# Reading a Nanobody Interface on a TIGR02444 Family Protein

One tyrosine on this target draws contacts from four separate binder residues in the starting design. It lies on a helix beside a tryptophan and a leucine, so this part of the site offers a broad, largely greasy surface with an aromatic character. Elsewhere the site is strongly charged, with arginines, lysines and glutamates.

The target is a TIGR02444 family protein from Gammaproteobacteria, and the binder is a nanobody. All structures and outcomes described here are calculated, not measured in a laboratory.

Target sequence: MNLWEFSLSVYGKSGVPDACLTLQNSHGLDVNLVLFCLWLATDSRCLAGAEVEEAIALSNAWRQKMISPLRALRTEMKEWPSEESVSAFSRRTDFEELRNKVKAVELEAERWQQQMLTSLVGRSQTSEDNNLRGFSASLDLIAAQSKSCERAWNESIVFIADAHSDDFGKKVRSVLSPFQSNR

Starting nanobody sequence: QVQLVESGGGSVQAGGSLRLSCAASGNINSIYAMGWFRQAPGKEREGVAALLILGGTTYYADSVKGRFTVSLDNAKNTVYLQMNSLKPEDTALYYCAAQKFSPLRLWDDDDDYFYWGQGTQVTVSA

Predicted complex (target, then binder):
């Protein structure tokens, strides 16, 4: 199961889309990076800190240079040009088709972020992570780079892990809340 | 690459029922979710109901919860919207739509849907 297939699998479960929105909107985390770390953890694997930092940097650059501008263009095309302006050179339905092509490129760019992360794993040496301490360390790097100061995101992470399997969810809960460190 | 064909619209008196159908064809293996949207004259298009293909999870707008049911027939690649206890405010052009998978897409945002049917009119008389 590749990263995209893993992401699709957990997103098919009730509550996972909302958990992912909470991670992004309330905690400022890149959900693709979170899914990437969870995916490696399902196979008891992790990257070293330097490779995690590379994954973060590649993801941030790709989002800033490709995904965000495409999304902004798609949003602008919803309001401008006016119907009168469009009539000067085409039908509104033809303009909507052009906008759909921009949406398609944006969607492909989202997929490319996960492909870039998978390629990084393919050219890196992963470490065994049976106790998920590597996974927890990777999440800490993601949260630090995203400037998230809150620790409330643990429950959303565990929710997504539970959607993969009960056993995996228990392991993730154990490593993210080892005692009362969530104080 | 995906074609969606709606059917089942029509006129009905308040309290009545209708069942809409949406048949999907083409590259249907790329579909993550099927949704129903509606647009009344002079209003924005709004999400009504959706179904996630893989897990069967369903979503409903608050205004239709308990009255509408979305379901899937995998053998026919057809999504249904059963509409019961219809009200005049349910009068709208109803659209079937399909969503390709991407993280953080919303079930009720029409911009997150890639494929669209032509729409079918539902009219509910007082």

Residues are numbered sequentially along each chain as shown. The central tyrosine is target Tyr11, and its neighbors are Trp4 and Leu8. In the starting design, binder Tyr32 (CDR1) and binder Phe101, Pro103 and Leu104 (all CDR3) touch Tyr11. Further along CDR3, Arg105 pairs with target Glu106, while Asp110 and Asp111 face target Lys78, Arg74 and Arg99. In CDR2, Thr57 reaches the loop at target Ser14.

Each mutant below is compared with the working design, the best one found up to that point.

## Leu52 to Ala

Leu52 sits in CDR2 and makes only a light contact with target Tyr11. The swap keeps the side chain nonpolar but makes it much smaller.

The mutant underperforms the working design in silico by a wide margin, so Leu52 stays. Ala52 has no steady contact with the target. Elsewhere, Pro103 loses Trp4, Leu104 loses Cys20, and the Asp110 salt bridge with Lys78 disappears. The lost bulk may leave the neighboring loops less well supported.

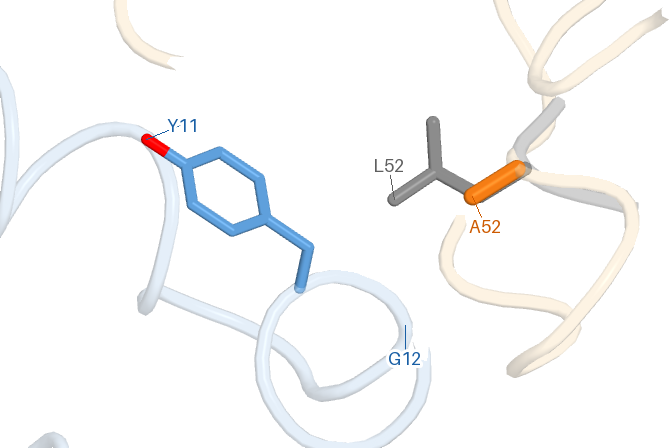
Leu52 to Ala near target Tyr11 and Gly12, with the old side chain in gray, the new one in orange and the target's residues in blue. Here and below, any dashes link polar atoms that lie close in one sampled model; the discussion ignores those that don't recur across predictions.

## Leu104 to Val

Leu104, in CDR3, nestles against target Cys20, Leu21, Gln24 and Val31, and its backbone hydrogen-bonds to Tyr11. Valine is also greasy, but slightly smaller.

In silico, this mutant underperforms, and the working design is unchanged. Val104 keeps every contact listed for Leu104. Around it, Asp111 gains a salt bridge with Lys103 while Asp110 loses its own with Lys78. These contacts do not clearly explain the result, though the smaller side chain may fill the greasy patch less completely.

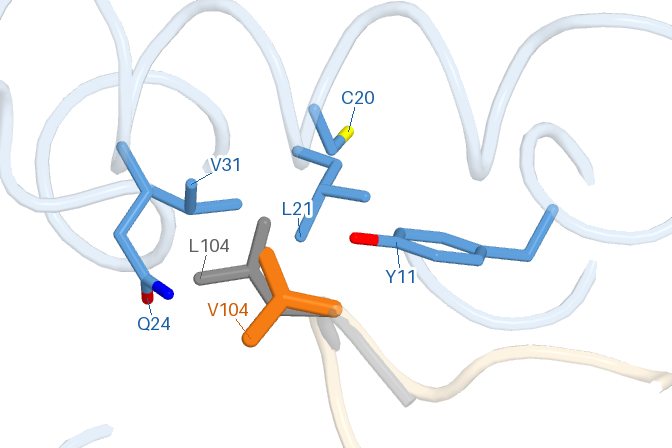
Leu104 to Val beside target Tyr11, Cys20, Leu21, Gln24 and Val31.

## Ser102 to Gly with Phe114 to Leu

Two CDR3 swaps arrive together. Ser102 rests against target Leu107, and Phe114 lies against target Lys103 and Ala104. The first swap removes a small polar side chain, and the second replaces an aromatic ring with a branched, greasy one.

The double mutant outperforms its predecessor in silico and becomes the working design, carrying both Gly102 and Leu114 forward. Gly102 has only faint contact with Trp4, Tyr11 and Leu107. Leu114 stays against Lys103, and its backbone now hydrogen-bonds to Asn100. Tyr32 gains a hydrogen bond to the backbone of Gly12 and Arg105 settles against Leu107, while Pro103 gives up Tyr11. One possibility is that the smaller side chains let CDR3 fit more closely, but the pair cannot be credited separately.

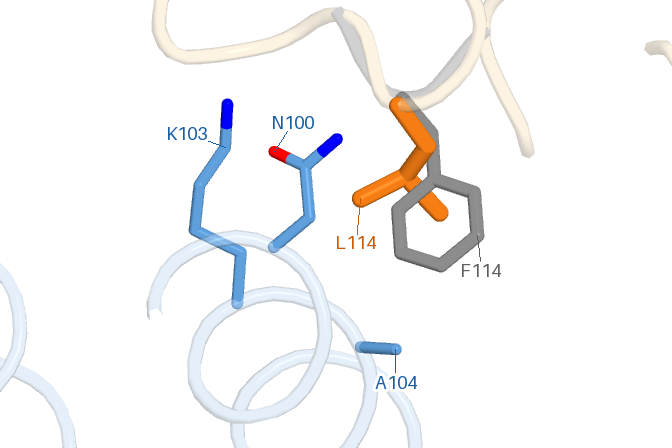
Phe114 to Leu beside target Asn100, Lys103 and Ala104.

## Phe101 to Leu

Phe101 is the CDR3 residue that meets the aromatic surface head-on, touching target Trp4, Ser7, Leu8 and Tyr11. Leucine preserves the greasy character but loses the ring.

This mutant underperforms in silico by a large margin, and Phe101 is retained. The model does not place Leu101 reliably, so there are no new contacts to interpret. The likely reason is the loss of a flat aromatic side chain where the target presents Trp4 and Tyr11.

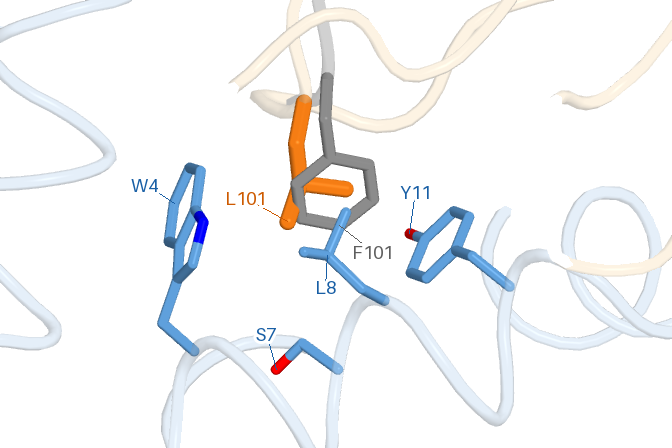
Phe101 to Leu near target Trp4, Ser7, Leu8 and Tyr11.

## Phe101 to Asn

The same residue, with the same four target neighbors, now becomes asparagine, which is smaller and polar.

The working design again comes out far ahead in silico, so the swap is dropped. Asn101 has no dependable modelled position. Its polar side chain is probably a poor match for the greasy surfaces of Trp4 and Leu8.

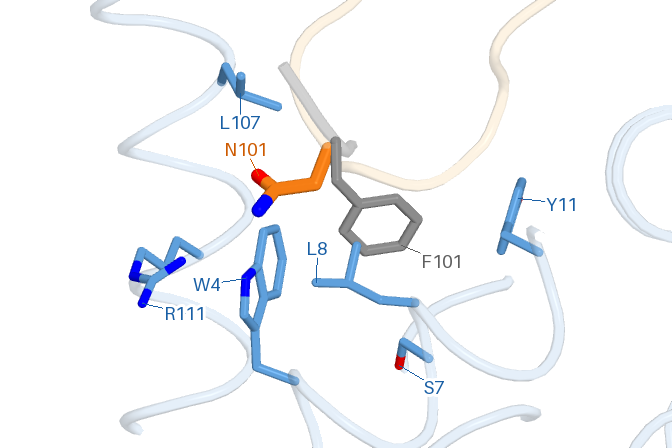
Phe101 to Asn near target Trp4, Ser7, Leu8, Tyr11, Leu107 and Arg111.

## Phe101 to Ile with Tyr113 to His

Here Phe101 becomes isoleucine, another greasy residue without a ring. At the same time, Tyr113, whose backbone hydrogen-bonds to target Lys103 from late in CDR3, becomes histidine.

Together the swaps underperform badly in silico, and neither is kept. Neither new residue is placed with confidence. Losing the aromatic ring at position 101 may contribute, but this mutant cannot separate that effect from the change at 113.

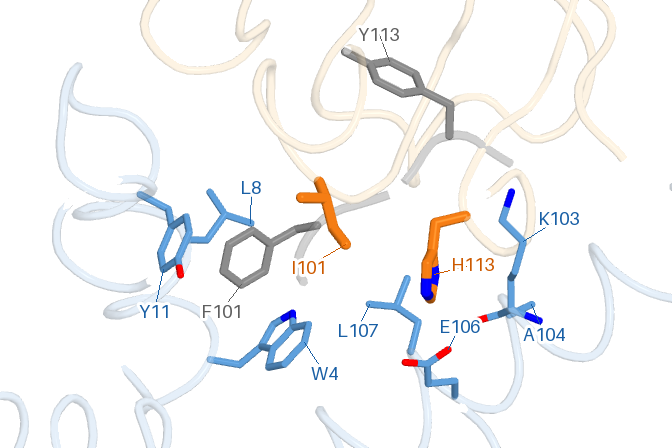
Phe101 to Ile and Tyr113 to His, laid onto the earlier design's pose, near target Trp4, Leu8, Tyr11, Lys103, Ala104, Glu106 and Leu107.

## Gly55 to Tyr

Gly55 lies in CDR2 and has no steady contact with the target. Tyrosine adds a large aromatic side chain with a polar hydroxyl.

The mutant outperforms the working design in silico and replaces it, so Tyr55 is carried forward. The new ring lies against target Leu8, Ser9 and Gly12, and Tyr32 gains a hydrogen bond to the backbone of Leu8. The gain plausibly comes from adding contact surface where glycine offers none.

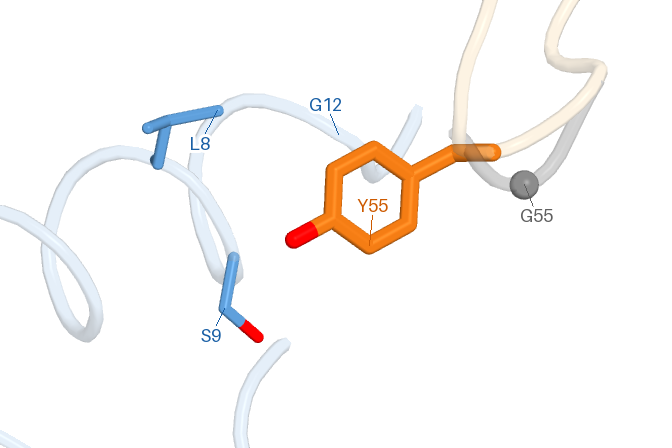
Gly55 to Tyr beside target Leu8, Ser9 and Gly12.

## Tyr59 to Ser with Phe101 to Val

Tyr59, in CDR2, rests on target Ser14, while Phe101 still covers Trp4, Ser7, Leu8 and Tyr11. Both swaps exchange an aromatic residue for a much smaller one.

The pair falls far short of the working design in silico, and both original residues remain. Neither replacement has a trustworthy position in the model. The combined loss of aromatic surface is a reasonable explanation, with the share due to each swap unknown.

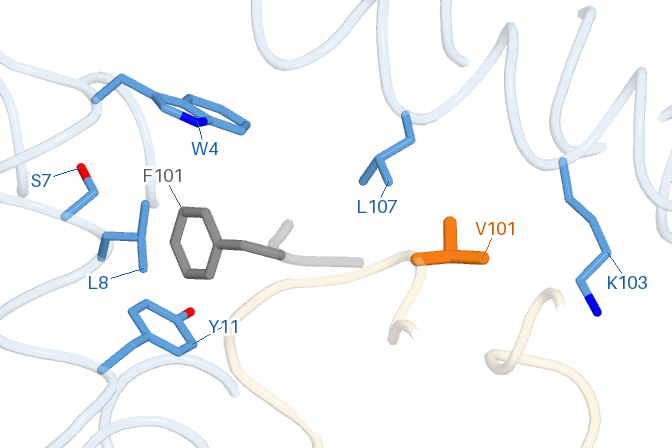
Phe101 to Val, laid onto the earlier design's pose, near target Trp4, Ser7, Leu8, Tyr11, Lys103 and Leu107.

## Tyr59 to Glu

Tyr59 is now changed alone. Its contact with target Ser14 passes to glutamate, which is negatively charged and has no ring.

In silico the mutant underperforms, though less severely than the previous one, and Tyr59 stays. Glu59 does form a hydrogen bond with Ser14, and Leu114 picks up Ala104. Against that, Tyr32 loses its hydrogen bond to the backbone of Leu8, and Arg105 loses its contact with Leu107. The new hydrogen bond may not make up for the missing aromatic surface.

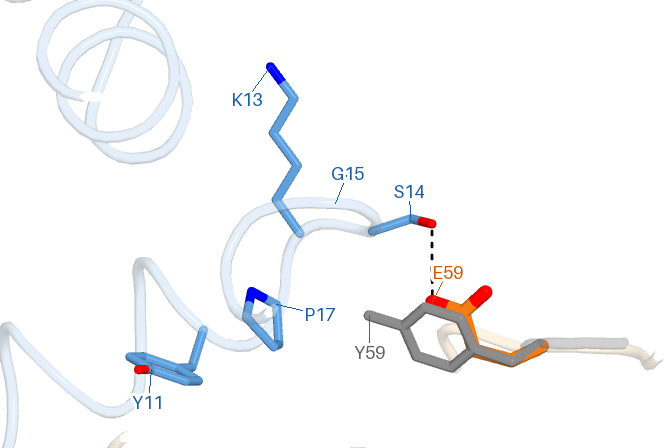
Tyr59 to Glu near target Tyr11, Lys13, Ser14, Gly15 and Pro17.

## Lys100 to Thr

Lys100, near the start of CDR3, has only a glancing contact with target Leu107. Threonine is shorter and uncharged.

The result is a large in silico deficit, so Lys100 remains. Thr100 touches Leu107 just as lightly, but Arg105 loses its salt bridges with both Glu106 and Glu110. Those lost charge pairs fit the poor result, although the contacts do not show why a swap at position 100 disturbs them.

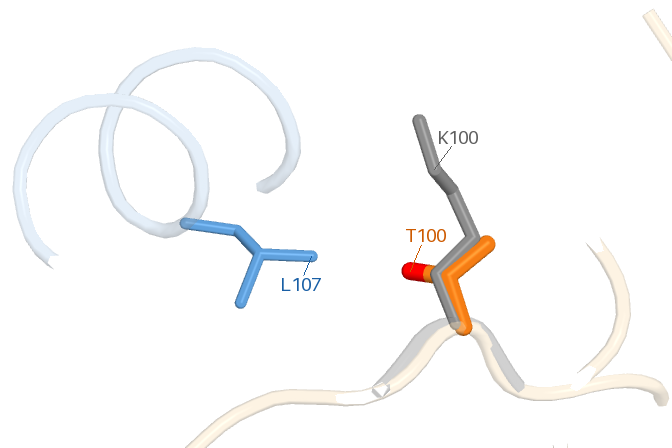
Lys100 to Thr near target Leu107.

## Gly102 to Trp with Leu104 to Lys

Gly102 brushes target Trp4, Tyr11 and Leu107. Leu104 holds its greasy patch of Cys20, Leu21, Gln24 and Val31, along with its backbone hydrogen bond to Tyr11. One swap introduces a very large ring, the other a positive charge.

Far from improving on the working design, the pair underperforms heavily in silico and is set aside. Trp102 does gain contacts with Leu107 and Glu110, including a hydrogen bond to the latter. Lys104 keeps the backbone bond and hydrogen-bonds to Gln24, but loses Cys20 and Val31 and comes close to Arg63 and Arg71. Tyr32 also loses both its hydrogen bonds, and Pro103 loses Trp4. Placing a positive charge near two arginines is a likely problem, but the swaps are not tested apart.

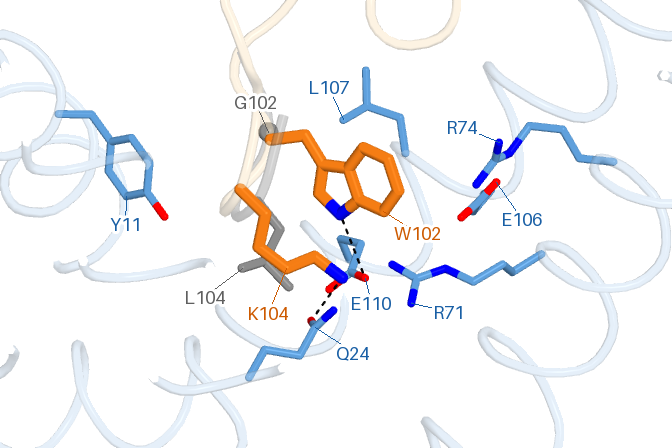
Gly102 to Trp and Leu104 to Lys near target Tyr11, Gln24, Arg71, Arg74, Glu106, Leu107 and Glu110.

## Tyr32 to Phe

Tyr32, in CDR1, lies against target Leu8 and hydrogen-bonds to the backbone of Leu8 and Gly12. Phenylalanine keeps the ring but lacks the hydroxyl.

In silico this mutant outperforms the working design and takes its place, with Phe32 carried forward. The two hydrogen bonds go, but the ring now touches Leu8, Tyr11 and Gly12. Tyr55 gives up Leu8, gaining Lys13 and a hydrogen bond to Ser9, while Tyr59 hydrogen-bonds to the backbone of Gly15. A fully nonpolar ring may simply suit this greasy surface better.

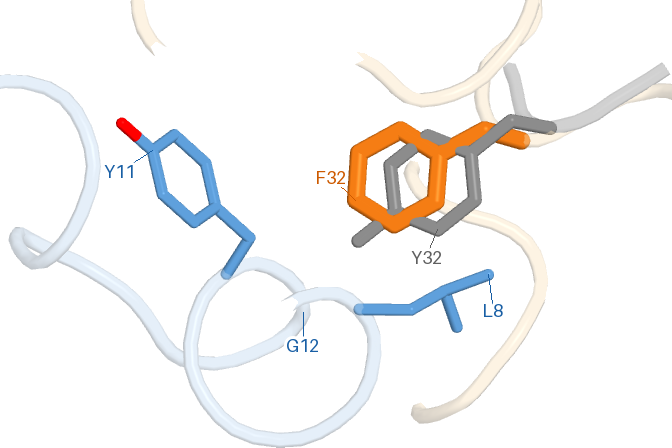
Tyr32 to Phe beside target Leu8, Tyr11 and Gly12.

## Phe101 to Val with Arg105 to Tyr

Phe101 keeps its place on Trp4, Ser7, Leu8 and Tyr11. Arg105 forms salt bridges with target Glu106 and Glu110 and lies against Leu107, despite the like charge of Arg71 nearby. The swaps remove a ring at one position and a positive charge at the other.

The double mutant underperforms by a wide margin in silico, leaving the working design in place. The model gives no reliable position for either new residue. Losing both the ring and the charge pairs could account for this, but their contributions cannot be divided.

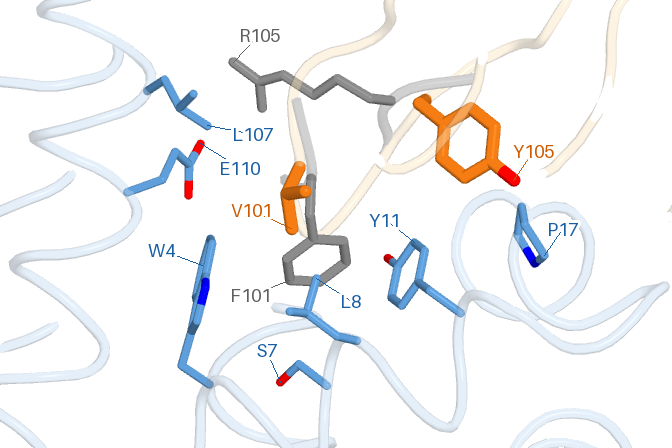
Phe101 to Val and Arg105 to Tyr near target Trp4, Ser7, Leu8, Tyr11, Pro17, Leu107 and Glu110.

## Asp111 to Met

Asp111, in CDR3, forms salt bridges with target Arg74, Arg99 and Lys103, and its backbone hydrogen-bonds to Lys103. Methionine is greasy and uncharged.

The swap costs a great deal in silico, and Asp111 is kept. Met111 is not confidently placed. The simplest inference is that three positively charged target residues lose their negative partner.

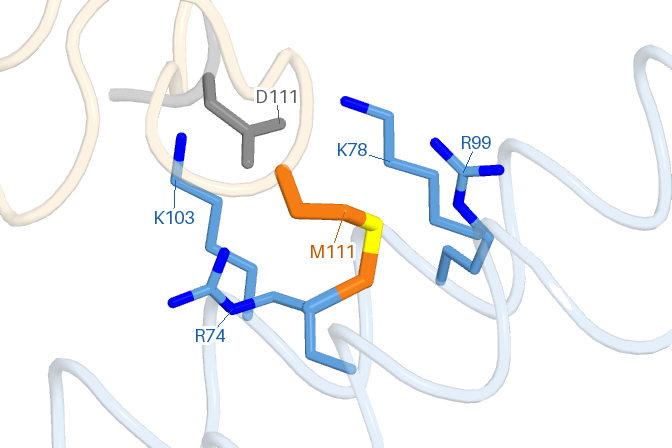
Asp111 to Met near target Arg74, Lys78, Arg99 and Lys103.

## Thr57 to Ile with Tyr113 to Arg

Thr57, in CDR2, hydrogen-bonds to the backbone of target Gly12 and touches Ser14. Tyr113 contributes its backbone hydrogen bond to Lys103. The swaps bring in a greasy side chain and a positively charged one.

The working design remains well ahead in silico, so neither swap is accepted. Both new residues lack a dependable pose. Isoleucine cannot replace threonine's side-chain hydrogen bond, and arginine brings a positive charge near Lys103. Either could matter, and the mutant does not say which.

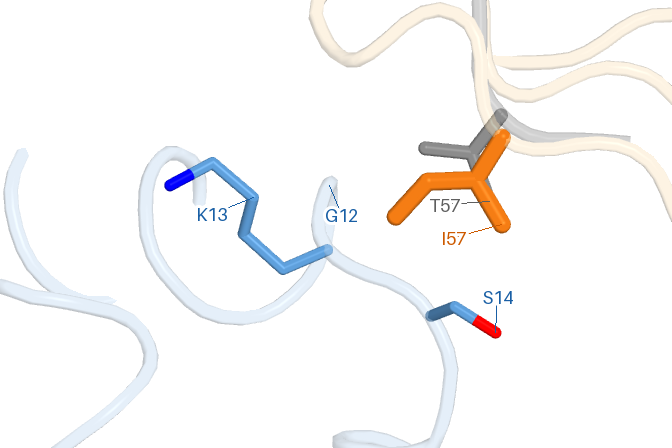
Thr57 to Ile, laid onto the earlier design's pose, near target Gly12, Lys13 and Ser14.

## The design that remains

The best design overall is the Tyr32 to Phe mutant, which also carries Gly55 to Tyr, Ser102 to Gly and Phe114 to Leu. It outperforms the starting design by a large margin in silico, and its modelled interface is confident.

Final nanobody sequence: QVQLVESGGGSVQAGGSLRLSCAASGNINSIFAMGWFRQAPGKEREGVAALLILYGTTYYADSVKGRFTVSLDNAKNTVYLQMNSLKPEDTALYYCAAQKFGPLRLWDDDDDYLYWGQGTQVTVSA

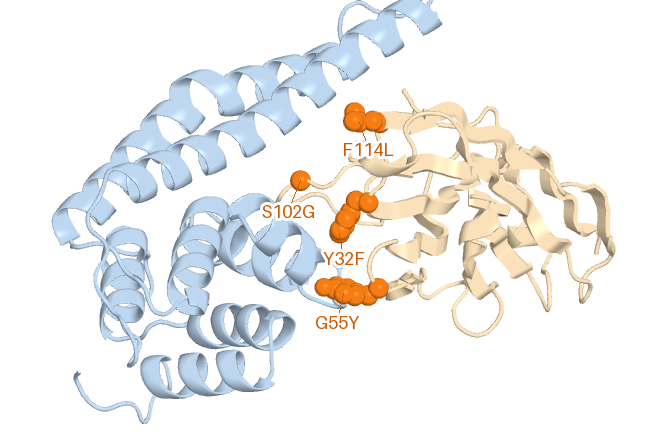
The whole final complex, with the target in pale blue, the binder in pale orange and the side chains that differ from the start as orange spheres.

## What this target wants from a binder

The predictions favor an aromatic anchor at binder position 101, against target Trp4, Ser7, Leu8 and Tyr11. Leucine and asparagine each fail there alone, while isoleucine and valine fail only in combinations. Phenylalanine at 32 is favored over tyrosine, and tyrosine at 55 over glycine, so aromatic surface around Leu8 and Gly12 seems welcome.

Position 104 favors leucine. Valine is worse, and lysine fails alongside another swap, so a charge there is best avoided. Leucine at 52 and lysine at 100 also matter in the model, despite their light contacts.

Charge should be matched to the target. Aspartate at 111 suits Arg74, Arg99 and Lys103, and an uncharged replacement is predicted to be costly. Arginine at 105 pairs with Glu106 and Glu110, although its importance is never tested alone.

Tyrosine at 59 is favored over glutamate. Threonine at 57 and tyrosine at 113 look worth keeping, but the evidence comes from combined swaps. Glycine at 102 and leucine at 114 are favored only as a pair.